# A nanobody against a heavy-metal-associated domain

The target is a heavy-metal-associated domain-containing protein from a Chloroflexota bacterium, possibly just one domain of it.

Target sequence: MDRIELPVGGVTCGGCAGRVSKALLAVPGVTTALVNDDRSQVTIEGAALERHVLVSAIQDAGYQVLAPTMIALGADDGASCCGGSSEGCC

Starting nanobody: EVQLLESGGGLVQPGGSLRLSCAASGRTETFNEMAWFRQAPGKERELVSEIDSYDRTDYADSVKGRFTISRDNSKNTLYLQMNSLKPEDTAVYYCNAIRARGNLWRAYWGQGTLVTVSS

The predicted pose of the binder on its target:
Amino acid sequence: MDRIELPVGGVTCGGCAGRVSKALLAVPGVTTALVNDDRSQVTIEGAALERHVLVSAIQDAGYQVLAPTMIALGADDGASCCGGSSEGCC
Amino acid sequence: EVQLLESGGGLVQPGGSLRLSCAASGRTETFNEMAWFRQAPGKERELVSEIDSYDRTDYADSVKGRFTISRDNSKNTLYLQMNSLKPEDTAVYYCNAIRARGNLWRAYWGQGTLVTVSS
Repeated sequence: MDRIELPVGGVTCGGCAGRVSKALLAVPGVTTALVNDDRSQVTIEGAALERHVLVSAIQDAGYQVLAPTMIALGADDGASCCGGSSEGCC
Repeated sequence: EVQLLESGGGLVQPGGSLRLSCAASGRTETFNEMAWFRQAPGKERELVSEIDSYDRTDYADSVKGRFTISRDNSKNTLYLQMNSLKPEDTAVYYCNAIRARGNLWRAYWGQGTLVTVSS
């Protein structure tokens, strides 16, 4: 059972977290997806996971996968996600 | 533990019909969504149809008007009625269910049932 943690961007609300999780769960081999409380990271568990496939699934859903670097440090772009009904939000 | 078991696949001539079933067993908690996926030889698994807990449905463009997804919550069973079948519908069909509990999302998959459309 593989476990991959990916830092994510643009996941600003609960609806966004759900959309990311659903996109990941459609990838063959993925069993679980867990977005952390501050929506900065998703943890994926499954079998035969390939990072590039998971990254592509998140990007196709309209969200970002961030570089796995230490993040300084109070730099916050403050982007708001609308809770709107149209696709492409959050 | 939840298990999904597909049935109803087989060989059918072009223009024919099949009805797929997916029975959920084990702890039968409600699912947030259920779906049918398919995978043809040498191709990626693709979404065919999905149904949510409010019975809202969606279909891939290639099957609209020919396939109908439904479910029976009292029996924890998902169905796919497939009409006007074409050779391009040949694939292994997989049942899928998603349960979300807070931020923890979990997928369940069946083993698949083969549908072959050939003259």

All structures and outcomes here are computed predictions, and real binding may differ. Numbering runs sequentially along each chain, not by an antibody scheme.

The nanobody starts with CDR3 along a target strand, where W105 and A107 form backbone hydrogen bonds with target A33 and T31, and N103 bonds to the backbone of V35. Binder L104 and R106 rest on target L34 and T32. On a target helix, W105 covers G18, S21, K22 and L25, while I98 and A107 also meet L25. Binder E33 and E50 both form salt bridges with target K22, and framework F37 and R45 lie against target A26 and P28. This is our first working design.

## 1. Position 104

What does L104→T do in CDR3? The mutant underperforms in silico. Leucine rests on target L34, whereas threonine only grazes T32, A33 and L34. Binder N103 gains a hydrogen bond to target D37, but the lost hydrophobic contact probably matters more.

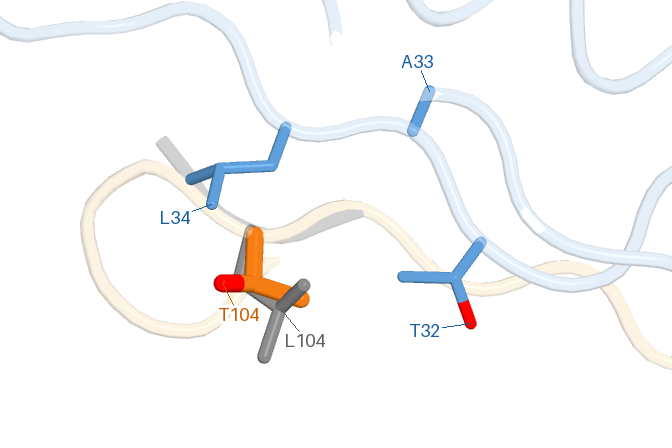
L104→T beside target T32, A33 and L34, with the old side chain gray, the new one orange and target residues blue. Only one of the repeated predictions is pictured each time, with dashes for its possible hydrogen bonds; the text follows the consensus of the predictions, so the two can differ.

## 2. Position 55

How does D55→G fare in CDR2? It comes out about level with the working design. Neither residue keeps contact with the target, so the acid seems dispensable.

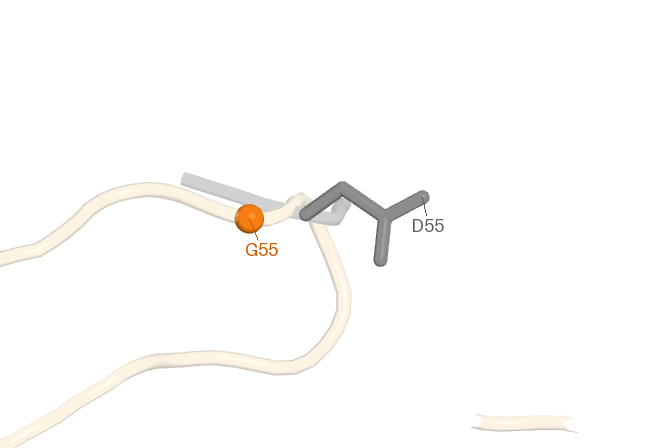
D55→G, with no target residue close enough to draw.

## 3. Position 104

What happens with L104→Y? Computed performance hardly moves, so leucine stays. Tyrosine keeps the contact with target L34 and adds T32. Set beside threonine, this suggests the position needs enough nonpolar surface to cover L34, whether aliphatic or aromatic.

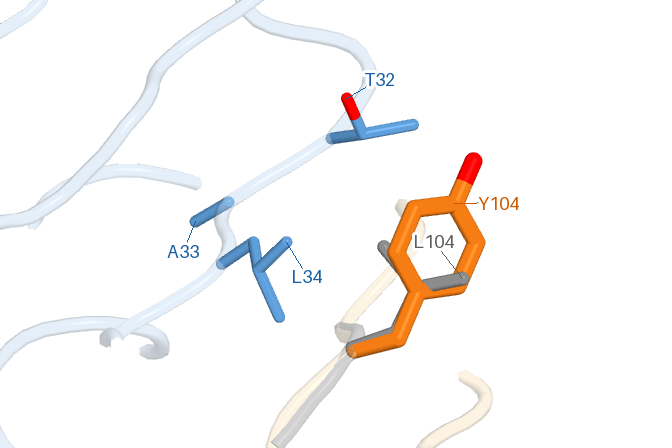
L104→Y beside target T32, A33 and L34.

## 4. Position 106

Does R106→W in CDR3 change anything? The result is essentially a tie. Tryptophan leans on target T32 just as arginine does, so the positive charge appears unnecessary.

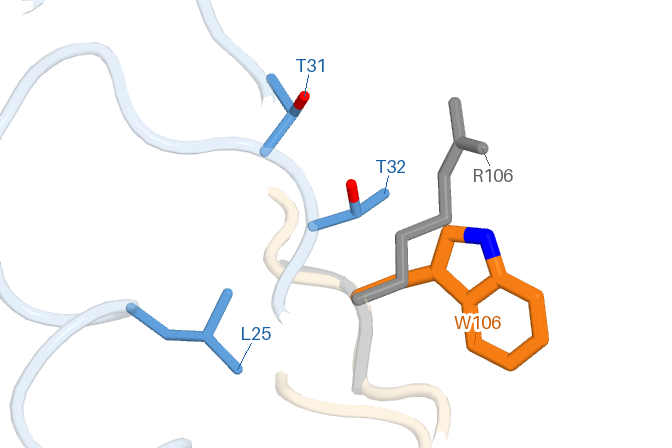
R106→W beside target L25, T31 and T32.

## 5. Position 58

What comes of D58→G in CDR2? The mutant matches the working design. Like D55, this aspartate has no lasting partner on the target, and glycine finds none either.

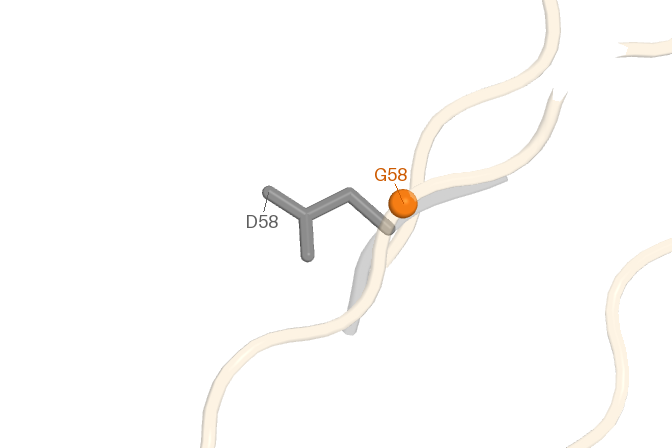
D58→G, with no target residue close enough to draw.

## 6. Position 103

Where does N103→Y in CDR3 leave us? About where we were, and asparagine stays. Tyrosine retains a hydrogen bond to the backbone of target V35, adds one to R39, and lies against A17, V35, N36, D37 and R39. A wider footprint does not guarantee a better prediction.

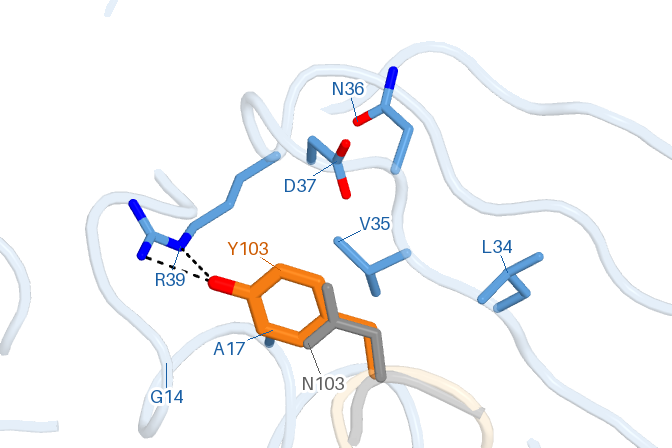
N103→Y beside target G14, A17, L34, V35, N36, D37 and R39.

## 7. Position 98

What is the effect of I98→R in CDR3? In silico, it underperforms. Both side chains reach target L25, but arginine brings a charge to a hydrophobic contact, which plausibly suits it less well.

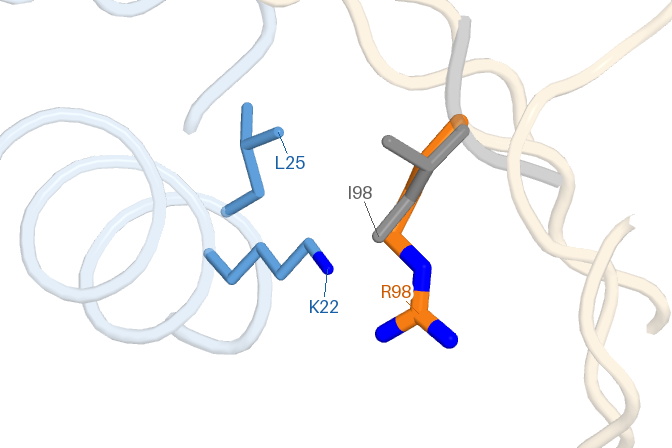
I98→R beside target K22 and L25.

## 8. Position 106

How about R106→S? Performance is little changed. Serine merely brushes target L25, T31 and T32, giving up arginine's firmer contact with T32. With large and small replacements both tolerated, this side chain seems to contribute little.

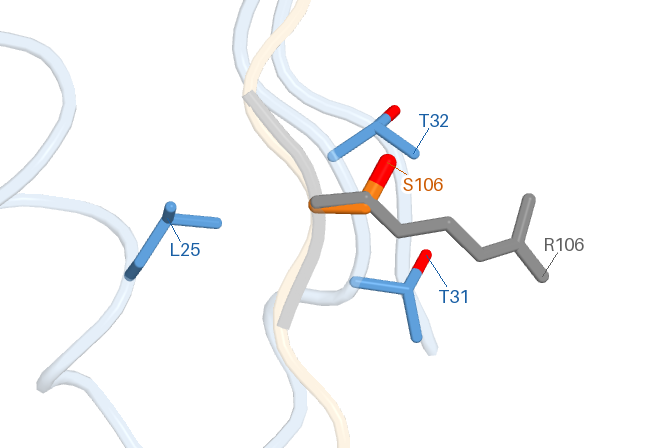
R106→S beside target L25, T31 and T32.

## 9. Position 107

What follows from A107→F in CDR3? The mutant underperforms by a wide margin in silico. Alanine sits against target L25 while its backbone bonds to T31; with phenylalanine, the nanobody cannot be placed reliably. The ring probably has no room where the two backbones pair.

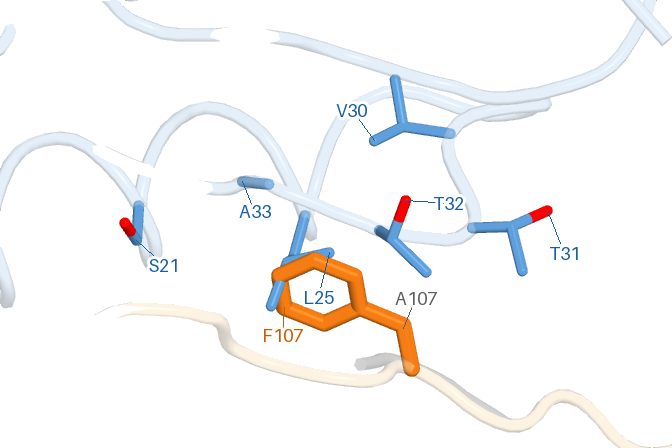
A107→F laid onto the earlier design's pose, beside target S21, L25, V30, T31, T32 and A33.

## 10. Position 33

What does E33→F bring to CDR1? It outperforms in silico and becomes the working design. Glutamate both lies against target K22 and forms a salt bridge with it, while phenylalanine keeps only the packing. Lysine has a long hydrocarbon stem, and a nonpolar neighbor may suit that stem while binder E50 still pairs with the charged tip.

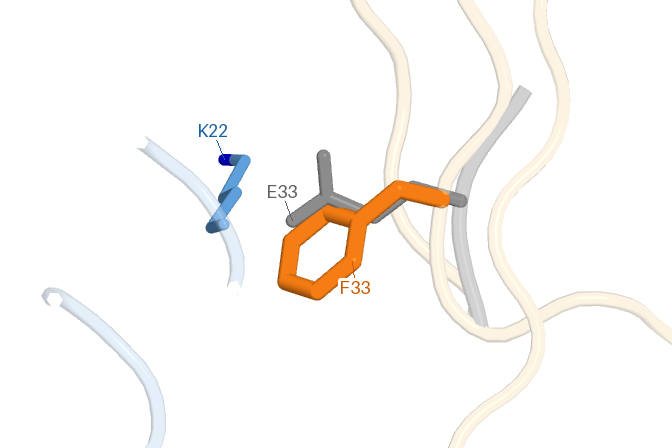
E33→F beside target K22.

## 11. Position 32

With F33 in place, how does N32→D in CDR1 do? It makes no real difference. Neither asparagine nor aspartate holds a target contact, so the added charge finds no partner.

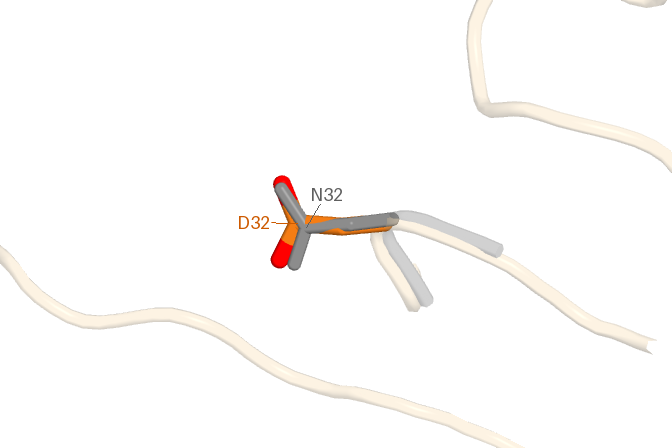
N32→D, with no target residue close enough to draw.

## 12. Position 50

What happens when CDR2 takes E50→R? The mutant badly underperforms in silico. The salt bridge to target K22 gives way to two positive charges close together. Arginine does pair with E87 in the target's tail, but that apparently cannot compensate.

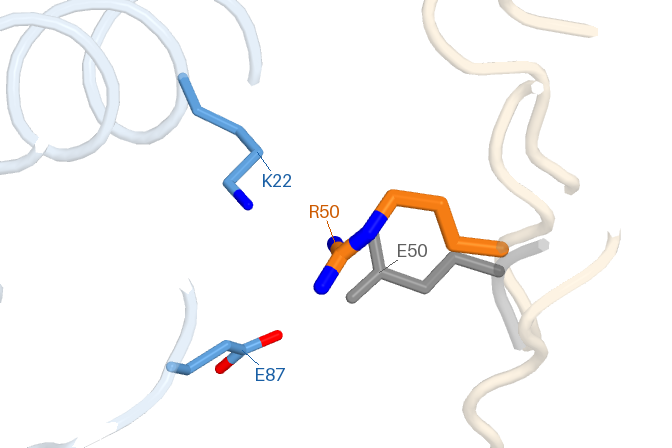
E50→R beside target K22 and E87.

## 13. Position 50

And E50→D? This also underperforms heavily in silico. Aspartate keeps the negative charge but is one carbon shorter, and the salt bridge dwindles to a faint contact with target K22. Reach seems to matter as well as charge.

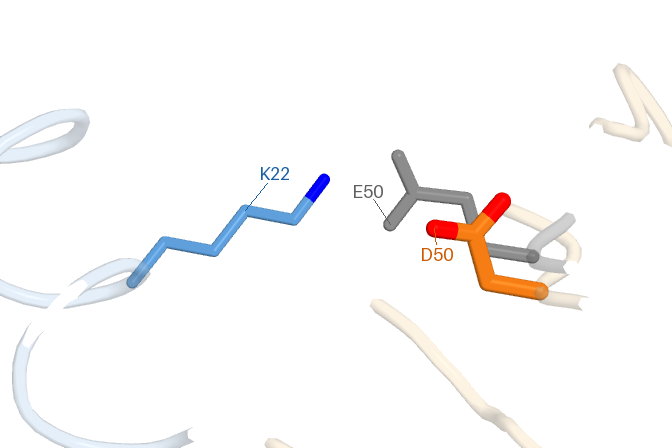
E50→D beside target K22.

## 14. Position 50

How does E50→W compare? In silico it underperforms severely, and no dependable binding arrangement emerges. Tryptophan adds bulk and offers target K22 no countercharge. All three replacements lose the salt bridge, the likeliest common cause.

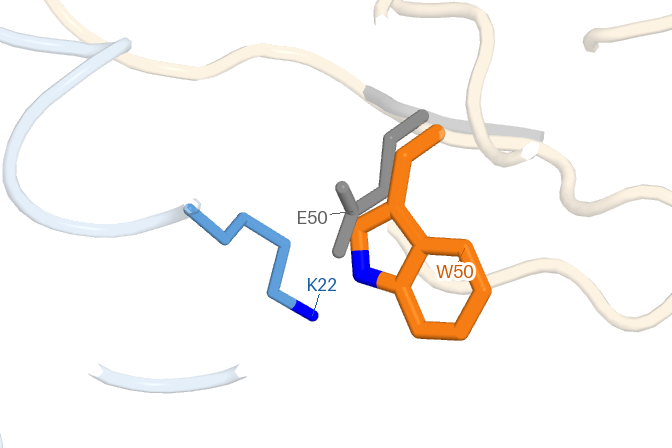
E50→W beside target K22.

## 15. Position 28

What does T28→I do in CDR1? The mutant outperforms the working design in silico and replaces it. Neither threonine nor isoleucine stays in touch with the target, so the contacts do not explain the gain.

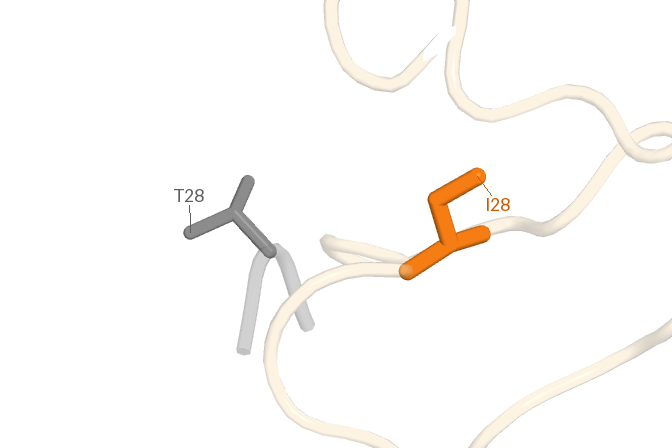
T28→I, with the old binder laid onto the new pose and no target residue close enough to draw.

## 16. Position 30

What comes of adding T30→I in the same loop? It outperforms in silico and is carried forward alongside I28 and F33. This position has no lasting target contact before or after, although binder R106 now also rests on target T31. The benefit may be indirect, but its cause is unclear.

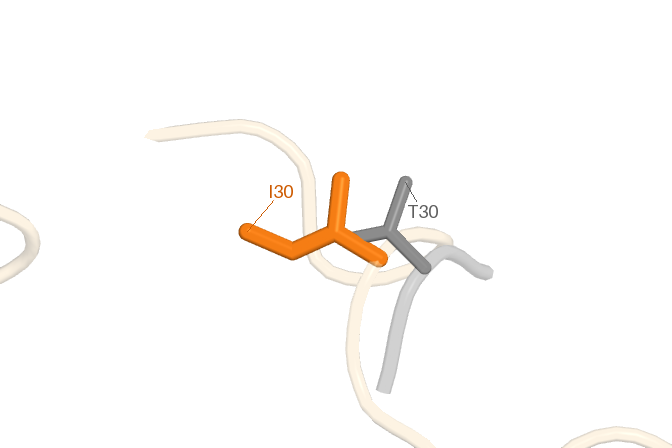
T30→I, with no target residue close enough to draw.

## 17. Position 33

What does F33→I give? It roughly equals the working design, so phenylalanine stays. Isoleucine also lies against target K22, suggesting that nonpolar contact counts here and an aromatic ring is optional.

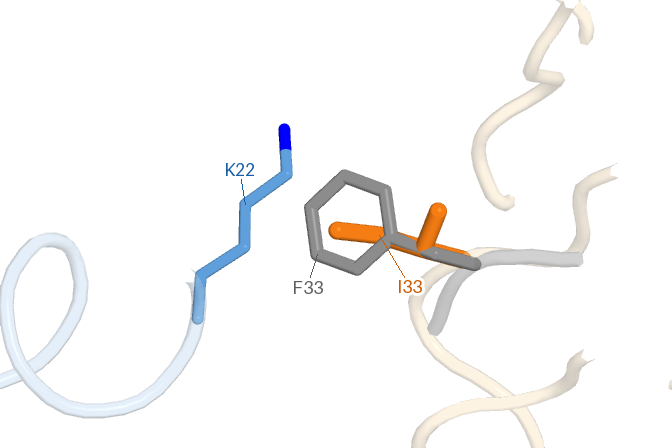
F33→I beside target K22.

## What this target wants

The best design carries T28→I/T30→I/E33→F and far outperforms the start in silico.

Final nanobody: EVQLLESGGGLVQPGGSLRLSCAASGRIEIFNFMAWFRQAPGKERELVSEIDSYDRTDYADSVKGRFTISRDNSKNTLYLQMNSLKPEDTAVYYCNAIRARGNLWRAYWGQGTLVTVSS

Its confidently predicted interface keeps the original CDR3 contacts, and framework W109 now joins F37 against target A26.

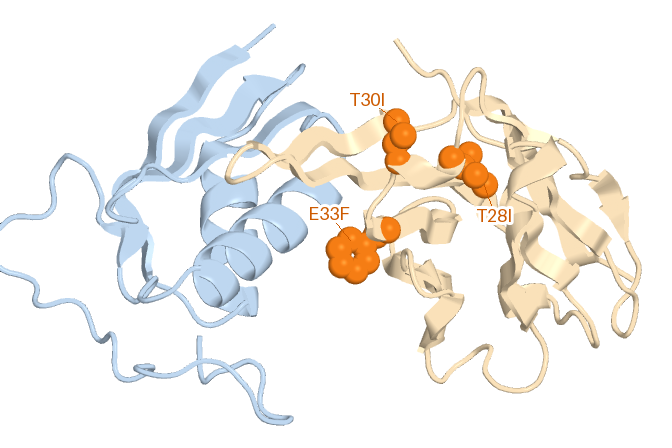
The final complex, with the target pale blue, the binder pale orange and side chains that differ from the start as orange spheres.

The predictions favor a binder that meets target K22 in two ways: glutamate at position 50 for the charge, and a hydrophobic residue such as phenylalanine or isoleucine at 33, presumably for the stem. They disfavor shortening E50, reversing its charge or replacing it with tryptophan.

Along the target strand, they favor a small residue at binder position 107, where phenylalanine is very costly, and leucine or tyrosine over threonine at 104 to cover target L34. Against target L25, position 98 does better with isoleucine than arginine. Binder W105 spans helix and strand and looks central, though it is never mutated here.

Binder positions 32, 55, 58, 103 and 106 accept the substitutions tried without benefit. Isoleucines at 28 and 30 are favored in CDR1, for reasons that direct contacts do not reveal.